Editing a minibinder against an FCP1 homology domain-containing protein

The target is an FCP1 homology domain-containing protein from Pseudomonadota.

Target sequence: MDAFPAMNDTLLVLDLDETLMHATELQLGVPHDFGVERYFMYKRPHVAEFIDFCRERFRLAVWTSSTADYATAVVNELFGGPDELAFLYSRGHCVTKMDPETYEPVYIKDLKKLRNKGLNLGRVIVLDDSPEKLQRNYGNLLRIAPFFGDPSDRELLHVMPFLDRLRTEENIRRVEKRHWRNTR

Starting binder: GLEAELERKQNELAYLKRVLKFLAYMQRMVRARIANGGEPSEENKELDPNLTMNEALQIAMEIYKAIKPVKGEIADLKGDIADLKAEIAQ

This is the structural model for those sequences.
């Protein structure tokens, strides 16, 4: 019932695919970490350290554009289950629009849903590789480079200092985040 | 000045949207080959008929990887354009 964080905690909403892990039907040149459905799953390097860093500093949630069953399986592997999360949202919690350029659906993570539940959007950070998913709340997006299985990827380590800086901001929507890498 | 910079960014945005449209078209065609068990069909007929399933999967992955940064650049340009329009309107 009370799945949302304490009022004075910053909420960090984490994406899954290409943010914390990569799923592929084609086995890569290194051993995969686990399997879900038909996918070979590759954890982003340093993801366990990153999750520990985040759990110490933020109230955590997961919001993905994938199906609920897939999301649950991934959360079980990365977090040991959803119990510590304020919420686990999936495709059914997104607003679906058609992209007129590509004729593909876009699953929008519309933060109005969180505001309607009483959250201060100035204290919500969404970590995601796909800016079109946050098109209605672009100021809340901390955009991370997409992960495609490179074992030398260090992006999660690189973003940690900037995330820590955002904790002290009264309104994170006013912070320029498009070029966060320049402030490492 | 500002109006020249706005025009340059609008032109780049239009170009990237065309690139995205082409990549999305190619992705649909390759995905159709994969969905058809690696066999040619009306939907994927422009692809090499001898393309293997593994090659199709690899191509689909490379197109997907190319699409992601293009979407990022489009988002950045849209923000820049909105900022410039607001500044010019002052």
């Amino acid at each position: 019932m009370d799945a949302f964080p304490a009022m004075n905690d910053t909420l960090l909403v984490l994406d899954l695919d290409e943010t914390l892990m990569h799923a592929t039907e084609l086995q890569l040149g290194v051993p995969h970490d686990f399997g879900v459905e038909r996918y070979f799953m590759y954890k982003r390097p340093h993801v366990a350290e990153f999750i520990d860093f985040c759990r110490e500093r933020f109230r955590l949630a997961v919001w993905t554009s994938s199906t609920a069953d897939y999301a649950t399986a991934v959360v079980n592997e990365l977090f040991g289950g959803p119990d510590e999360l304020a919420f686990l949202y999936s495709r059914g919690h997104c607003v679906t629009k058609m992209d007129p350029e590509t004729y593909e659906p876009v699953y929008i993570k519309d933060l109005k849903k969180l505001r309607n539940k009483g959250l201060n959007l100035g204290r919500v950070i969404v970590l995601d590789d796909s800016p079109e998913k946050l098109q209605r709340n672009y100021g809340n997006l901390l955009r991370i480079a997409p992960f495609f299985g490179d074992p030398s990827d260090r992006e999660l380590l690189h973003v940690m200092p900037f995330l820590d800086r955002l904790r002290t901001e009264e309104n994170i929507r006013r912070v320029e985040k498009r070029h966060w890498r320049n402030t490492r | 000045g500002l109006e020249a910079e706005l025009e340059r960014k609008q032109n780049e945005l239009a170009y990237l949207k065309r690139v995205l449209k082409f990549l999305a078209y190619m992705q649909r065609m390759v995905r159709a080959r994969i969905a058809n068990g690696g066999e040619p069909s009306e939907e994927n007929k422009e692809l090499d008929p001898n393309l293997t399933m593994n090659e199709a999967l690899q191509i689909a992955m490379e197109i997907y990887k190319a699409i992601k940064p293009v979407k990022g650049e489009i988002a950045d340009l849209k923000g820049d354009i909105a900022d410039l329009k607001a500044e010019i309107a002052q």

Every structure and outcome described here comes from a computational prediction, not a measurement.

1. The first mutant changes the binder from K to R at position 21 and from Y to H at position 64. The predicted result is an improvement. On helix 1, K21 only grazes target E101, whereas R21 rests against it and forms a salt bridge. On helix 2, H64 gives up the hydrogen bond from Y64 to target E18 and most of the packing against E18 and F148. The new charge pair may outweigh that loss, but the edits are not tested separately. Both carry forward into the new parent.

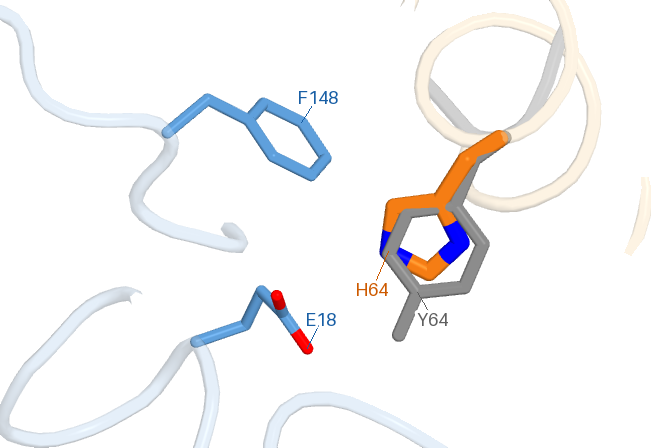
Y to H at position 64 beside target E18 and F148, with the old side chain gray, the new one orange and target residues blue. Here and below, any dashes link polar atoms that lie close in one sampled model; only those that persist from model to model count as bonds in the text.

2. With R to E at position 28 and D to L at position 76, predicted affinity stays about the same. Binder E28 loses the arginine's hydrogen bond to the backbone of target T102. L76 trades a salt bridge with target R143 for packing against P131, Y138 and R178, so added nonpolar contact may offset the polar losses. The parent is kept.

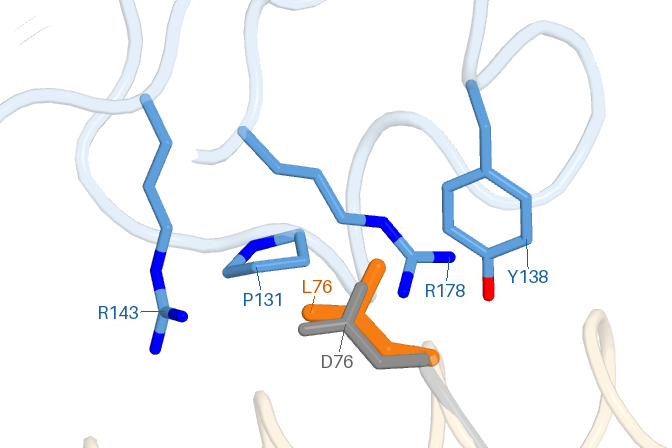
D to L at position 76 with target P131, Y138, R143 and R178, the old binder overlaid on the new pose.

3. In the mutant with R to Q at position 21 and D to E at position 80, the interaction is expected to be largely unaffected. Q21 still lies against target E101 but cannot form a salt bridge, and the longer acid at 80 loses its pairing with target R178. Binder K17 now bridges to E101, which may partly compensate. Neither edit is retained.

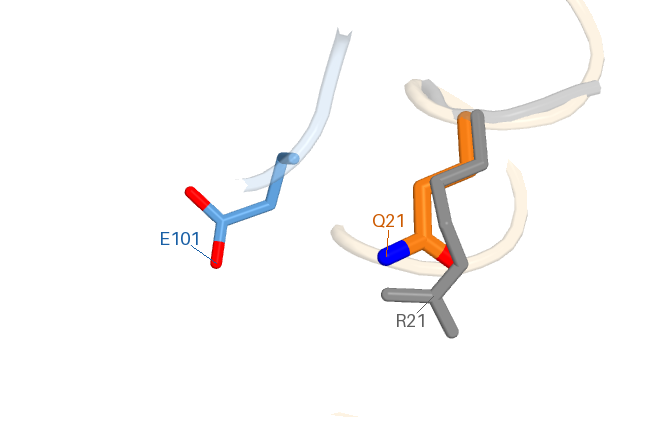
R to Q at position 21, shown with target E101.

4. For R to Q at position 28 with K to N at position 68, the prediction is a setback. Binder K68 forms salt bridges with target E18 and D129, hydrogen bonds to S130, and lies along P146 and F148. The short, neutral N68 manages only a hydrogen bond to D129 and contact with P146. Losing a positive charge between two acids is a plausible cause, although Q28 also drops the bond to target T102. The parent stands.

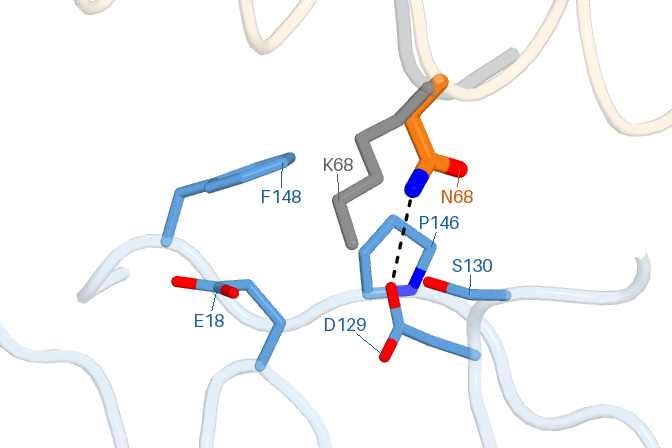
K to N at position 68 among target E18, D129, S130, P146 and F148.

5. Given E to Q at position 12 and K to H at position 71, affinity is predicted to stay put. Position 12, on helix 1, has no lasting target contact in either form. H71 still touches target E132 without the lysine's salt bridge, which suggests that this pairing is dispensable here. The parent is unchanged.

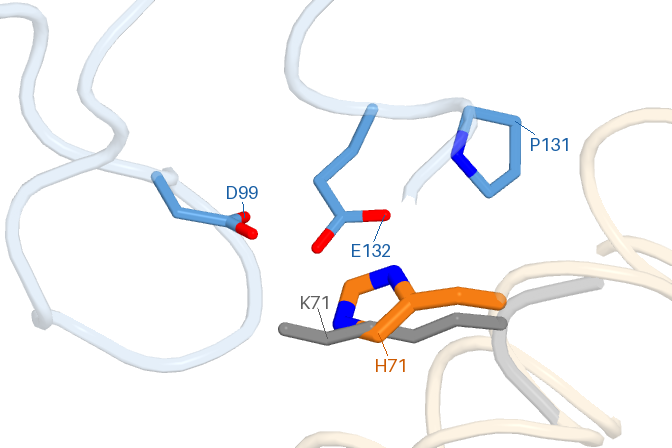
K to H at position 71 with target D99, P131 and E132.

6. Under R to Y at position 21 and L to I at position 57, modelled binding is about the same. Y21 leaves target E101 to lean on Y103, while I57 covers target E25 and L26 as leucine does. New salt bridges from binder K17 to target E101 and from binder R31 to target E25 may make up for the one lost at 21. Neither edit carries forward.

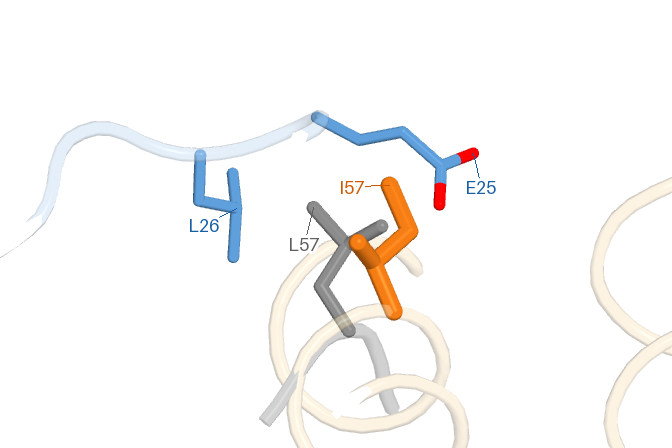
L to I at position 57 beside target E25 and L26.

7. Together, K to Y at position 71 and G to R at position 72 amount to a predicted neutral change. Y71 swaps the salt bridge with target E132 for a hydrogen bond to D99. R72 adds packing against target P131 and R143 and a hydrogen bond to the I144 backbone, but brings its positive charge near target R143 and R181. Repulsion may cancel the extra contact, and the parent stays.

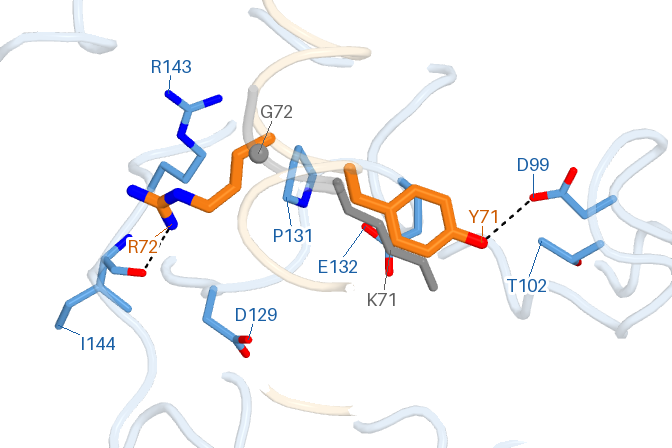
G to R at position 72 and K to Y at position 71, with target residues including D99, P131, E132, R143 and I144.

8. With R to Y at position 28 and A to Q at position 75, computed affinity holds roughly steady. Y28 loses hold of target T102. The larger Q75 reaches beyond target P131 to E132 and Y138, but its binder neighbours K71 and G72 lose their polar links to target E132 and R143. Gains and losses seem to balance, and both edits are left behind.

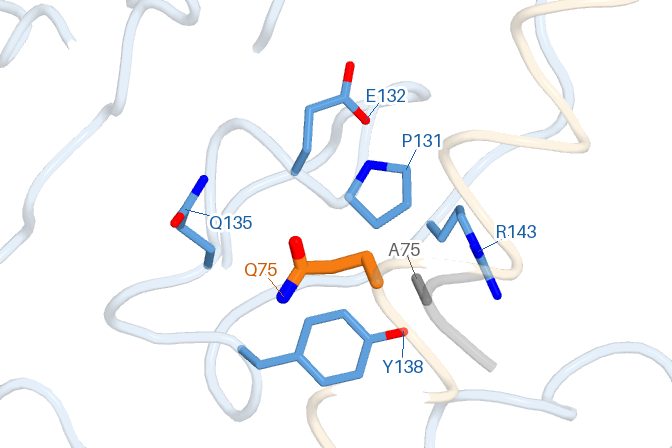
A to Q at position 75 with target P131, E132, Q135, Y138 and R143.

9. In the mutant carrying M to E at position 61 and K to R at position 71, interaction with the target is predicted to be favoured. M61 only brushes target T24, whereas E61 hydrogen bonds to H22 and T24 and rests on L26. A carboxylate plausibly suits those polar side chains better than methionine does. The broad charged tip of R71 pairs with target D99 as well as E132, and binder H64 gains a hydrogen bond to target E18. This mutant becomes the parent, with both edits.

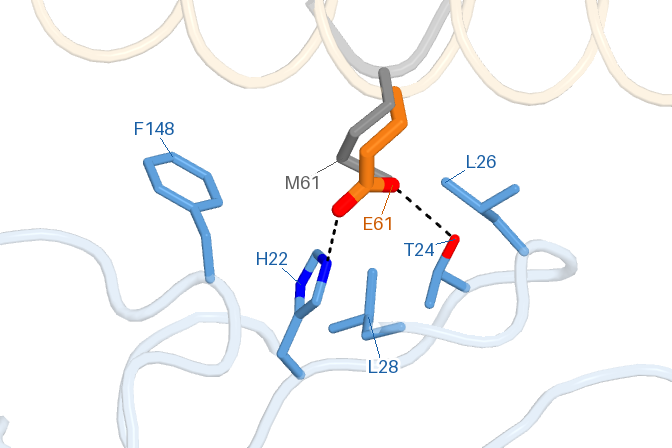
M to E at position 61 with target H22, T24, L26, L28 and F148.

10. The computed verdict on R to A at position 18 and S to N at position 41 is a neutral change. Neither site, the first on helix 1 and the second in a loop, holds onto the target before or after, which fits the lack of effect. The parent is kept.

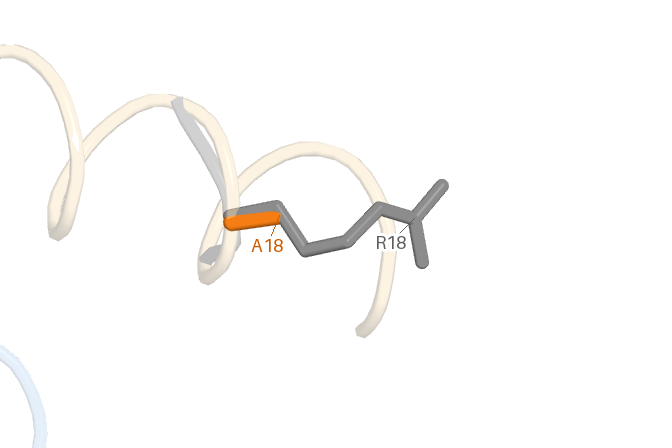
R to A at position 18, with no target residue near enough to draw.

11. In the event of L to E at position 57 and R to E at position 71, predicted affinity falls sharply. Binder L57 sits against target E25, and R71 pairs with target D99 and E132. Neither glutamate keeps a stable contact, and the binder adopts a different pose. Both edits put negative charge opposite target acids, so repulsion is a likely explanation, though its share at each site is unknown. The mutant is dropped.

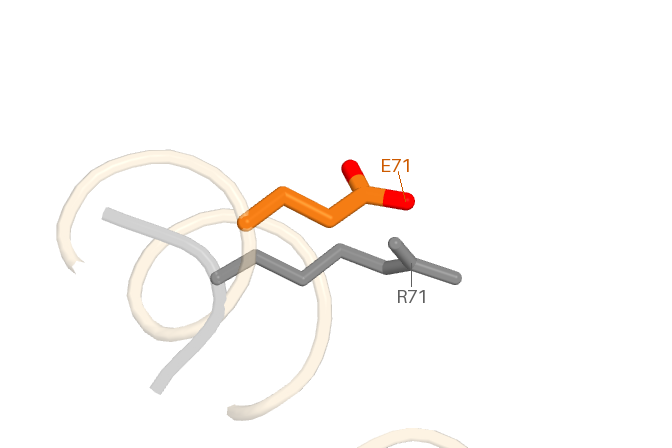
R to E at position 71, the old binder overlaid on the new pose, with no target residue near enough to draw.

12. Under L to D at position 20 and R to K at position 71, the modelled interaction is essentially unaffected. D20 preserves contact with target T102 despite sitting near the like charge of D99. K71 keeps the salt bridge to target D99 and still touches E132, so the main contacts survive. The parent remains.

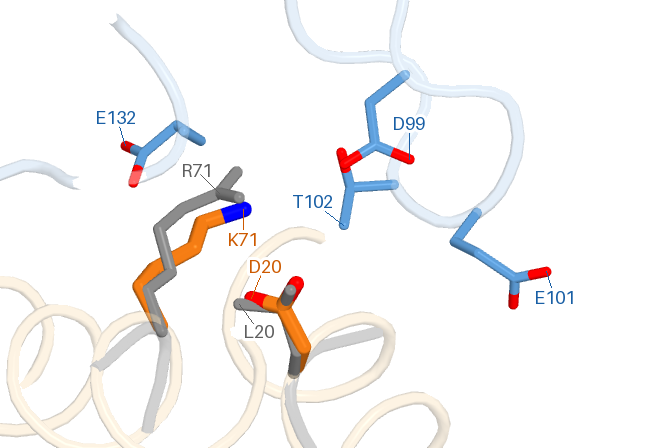
R to K at position 71 and L to D at position 20, with target D99, E101, T102 and E132.

13. For Q to W at position 58 and K to D at position 65, the forecast is a setback. W58 makes fuller contact with target L26 than glutamine does, and D65 still lies against target F148, so the local contacts do not explain it. Elsewhere, binder H64 loses its hydrogen bond to target E18, which may contribute. Neither edit is kept.

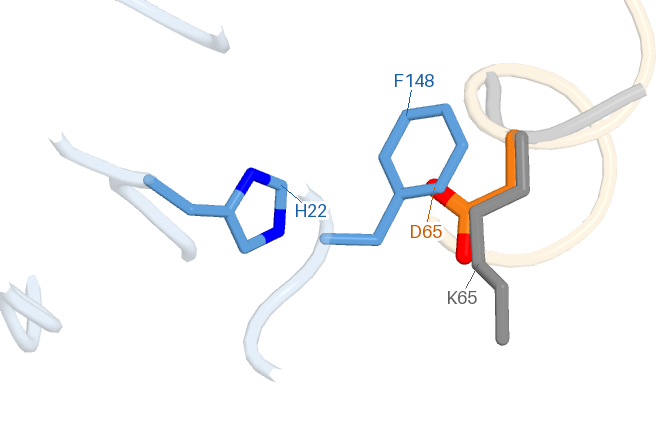
K to D at position 65 beside target H22 and F148.

14. With R to K at position 28 and K to Q at position 68, affinity is expected to decrease. K28 retains this parent's salt bridge to target E104 but loses the bond to T102. Q68 still covers target P146 and F148 and hydrogen bonds to D129, yet the salt bridges to E18 and D129 are gone. As in mutant 4, a neutral amide seems a poor substitute for this lysine. The parent stands.

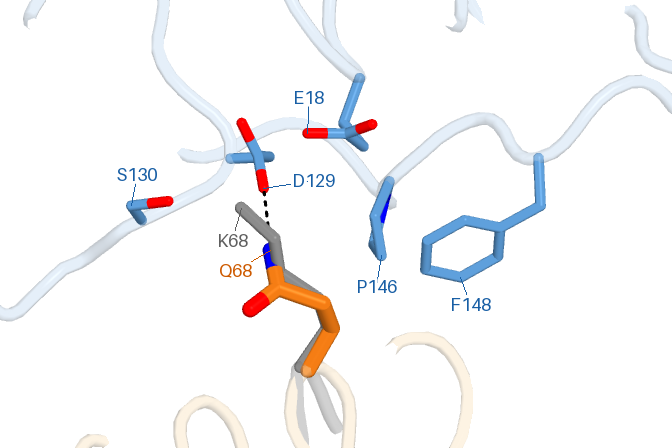
K to Q at position 68 among target E18, D129, S130, P146 and F148.

15. In the mutant with E to G at position 61 and D to S at position 76, binding is predicted to be disfavoured. G61 has no side chain to reach target H22, T24 or L26, and S76 loses the links to target R143 and R178. Unlike leucine in mutant 2, serine offers no packing in exchange, and glycine may also loosen the helix. Either edit could be responsible, and both are discarded.

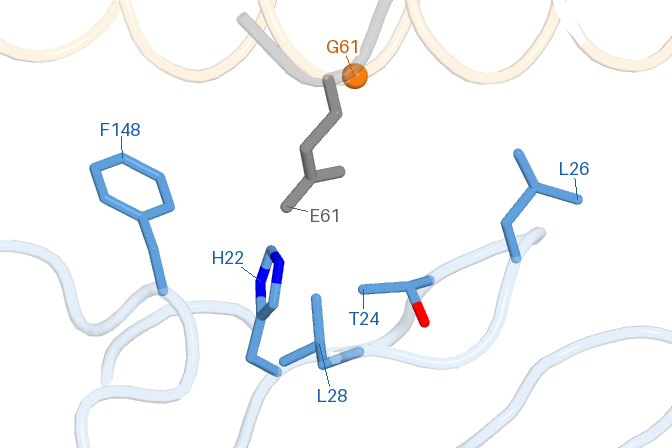
E to G at position 61 with target H22, T24, L26, L28 and F148.

16. Combining S to N at position 41 with R to Y at position 71 gives a predicted neutral change. The loop residue again stays out of the interface. Y71 hydrogen bonds to target D99 and leans on E132, apparently an adequate replacement for the arginine's salt bridges. The parent is unchanged.

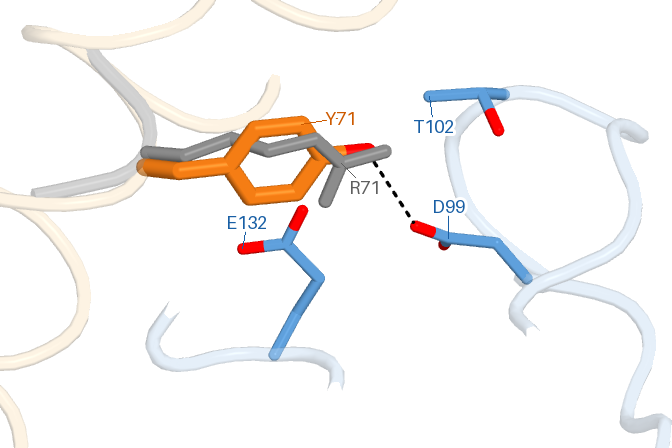
R to Y at position 71 with target D99, T102 and E132.

17. Given N to K at position 54 and A to P at position 75, computed affinity decreases. K54 loses only a glancing contact with target L26. P75 still touches target P131 and Y138 and adds E132, while binder R71 loses its salt bridge to that acid. Proline lacks the backbone NH needed for helical hydrogen bonding, so strain in helix 2 is a reasonable but unproven explanation. The parent is kept.

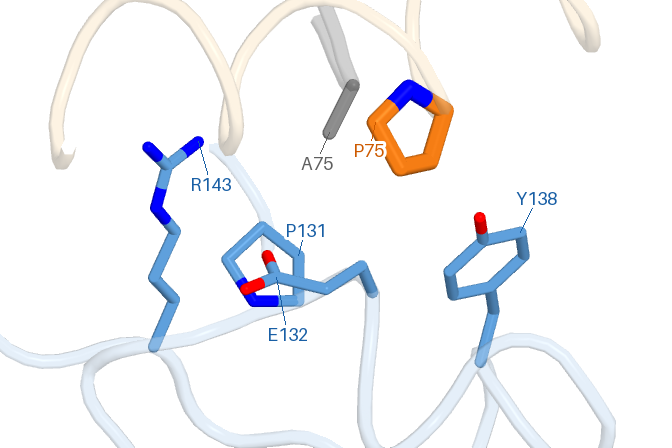
A to P at position 75 with target P131, E132, Y138 and R143.

18. Under R to K at position 28 and R to K at position 71, the interaction is expected to be about the same. K28 only skims target E104, and K71 pairs with target E132 but not D99. This tolerance suggests that the setback in mutant 14 comes mainly from position 68, and that the gain in mutant 9 owes more to E61 than to R71. The parent stays.

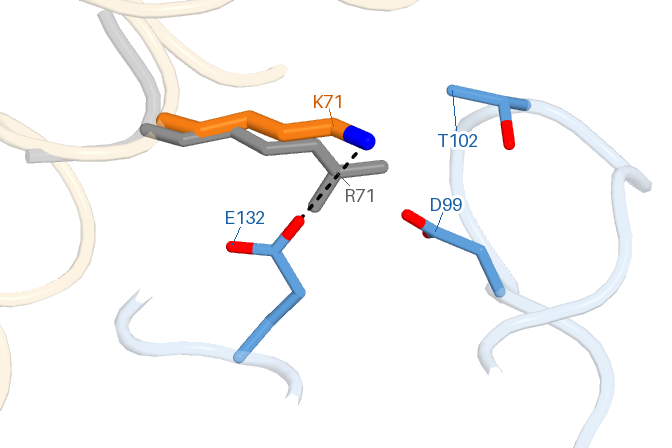
R to K at position 71 with target D99, T102 and E132.

The best design overall is mutant 9, which carries K to R at position 21, M to E at position 61, Y to H at position 64 and K to R at position 71. It is predicted to be far better than the starting binder, and its interface is modelled with confidence.

Final binder: GLEAELERKQNELAYLKRVLRFLAYMQRMVRARIANGGEPSEENKELDPNLTMNEALQIAEEIHKAIKPVRGEIADLKGDIADLKAEIAQ

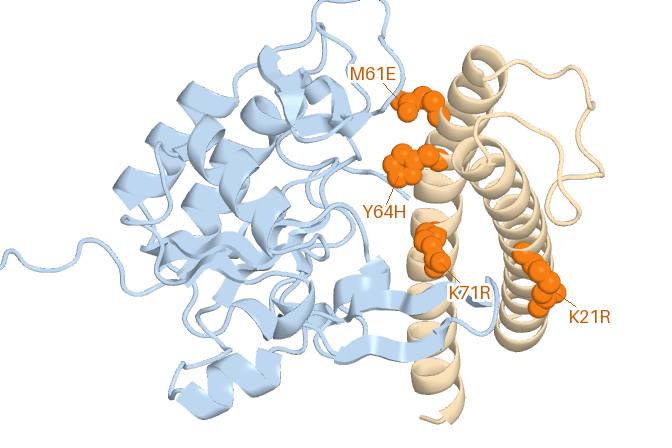
The final complex, with the target pale blue, the binder pale orange and the side chains that differ from the start as orange spheres.

The predictions favour a binder whose helix 2 matches the target's charged and polar patches. The best-supported choices are lysine at 68, reaching target E18 and D129, and glutamate at 61, hydrogen bonding to target H22 and T24, though both are inferred from paired edits. Position 71, facing target D99 and E132, accepts arginine, lysine, tyrosine or histidine, all able to donate hydrogen bonds. Further along, binder D76, D80 and D83 meet the basic target residues R143 and R178, and leucine packing appears to be an alternative at 76. Binder L57 rests on target E25, H64 and K65 on target F148, and A75 on target P131 and Y138.

Helix 1 looks more forgiving. Binder R21 and R28 pair with target E101 and E104, and L20 and A24 cover target T102, but several replacements at 20, 21 and 28 leave predicted binding similar.

Above all, the predictions argue against placing acids at both 57 and 71. They also disfavour mutants that neutralise K68, shrink 61 and 76 together, combine tryptophan at 58 with aspartate at 65, or put proline at 75 alongside lysine at 54.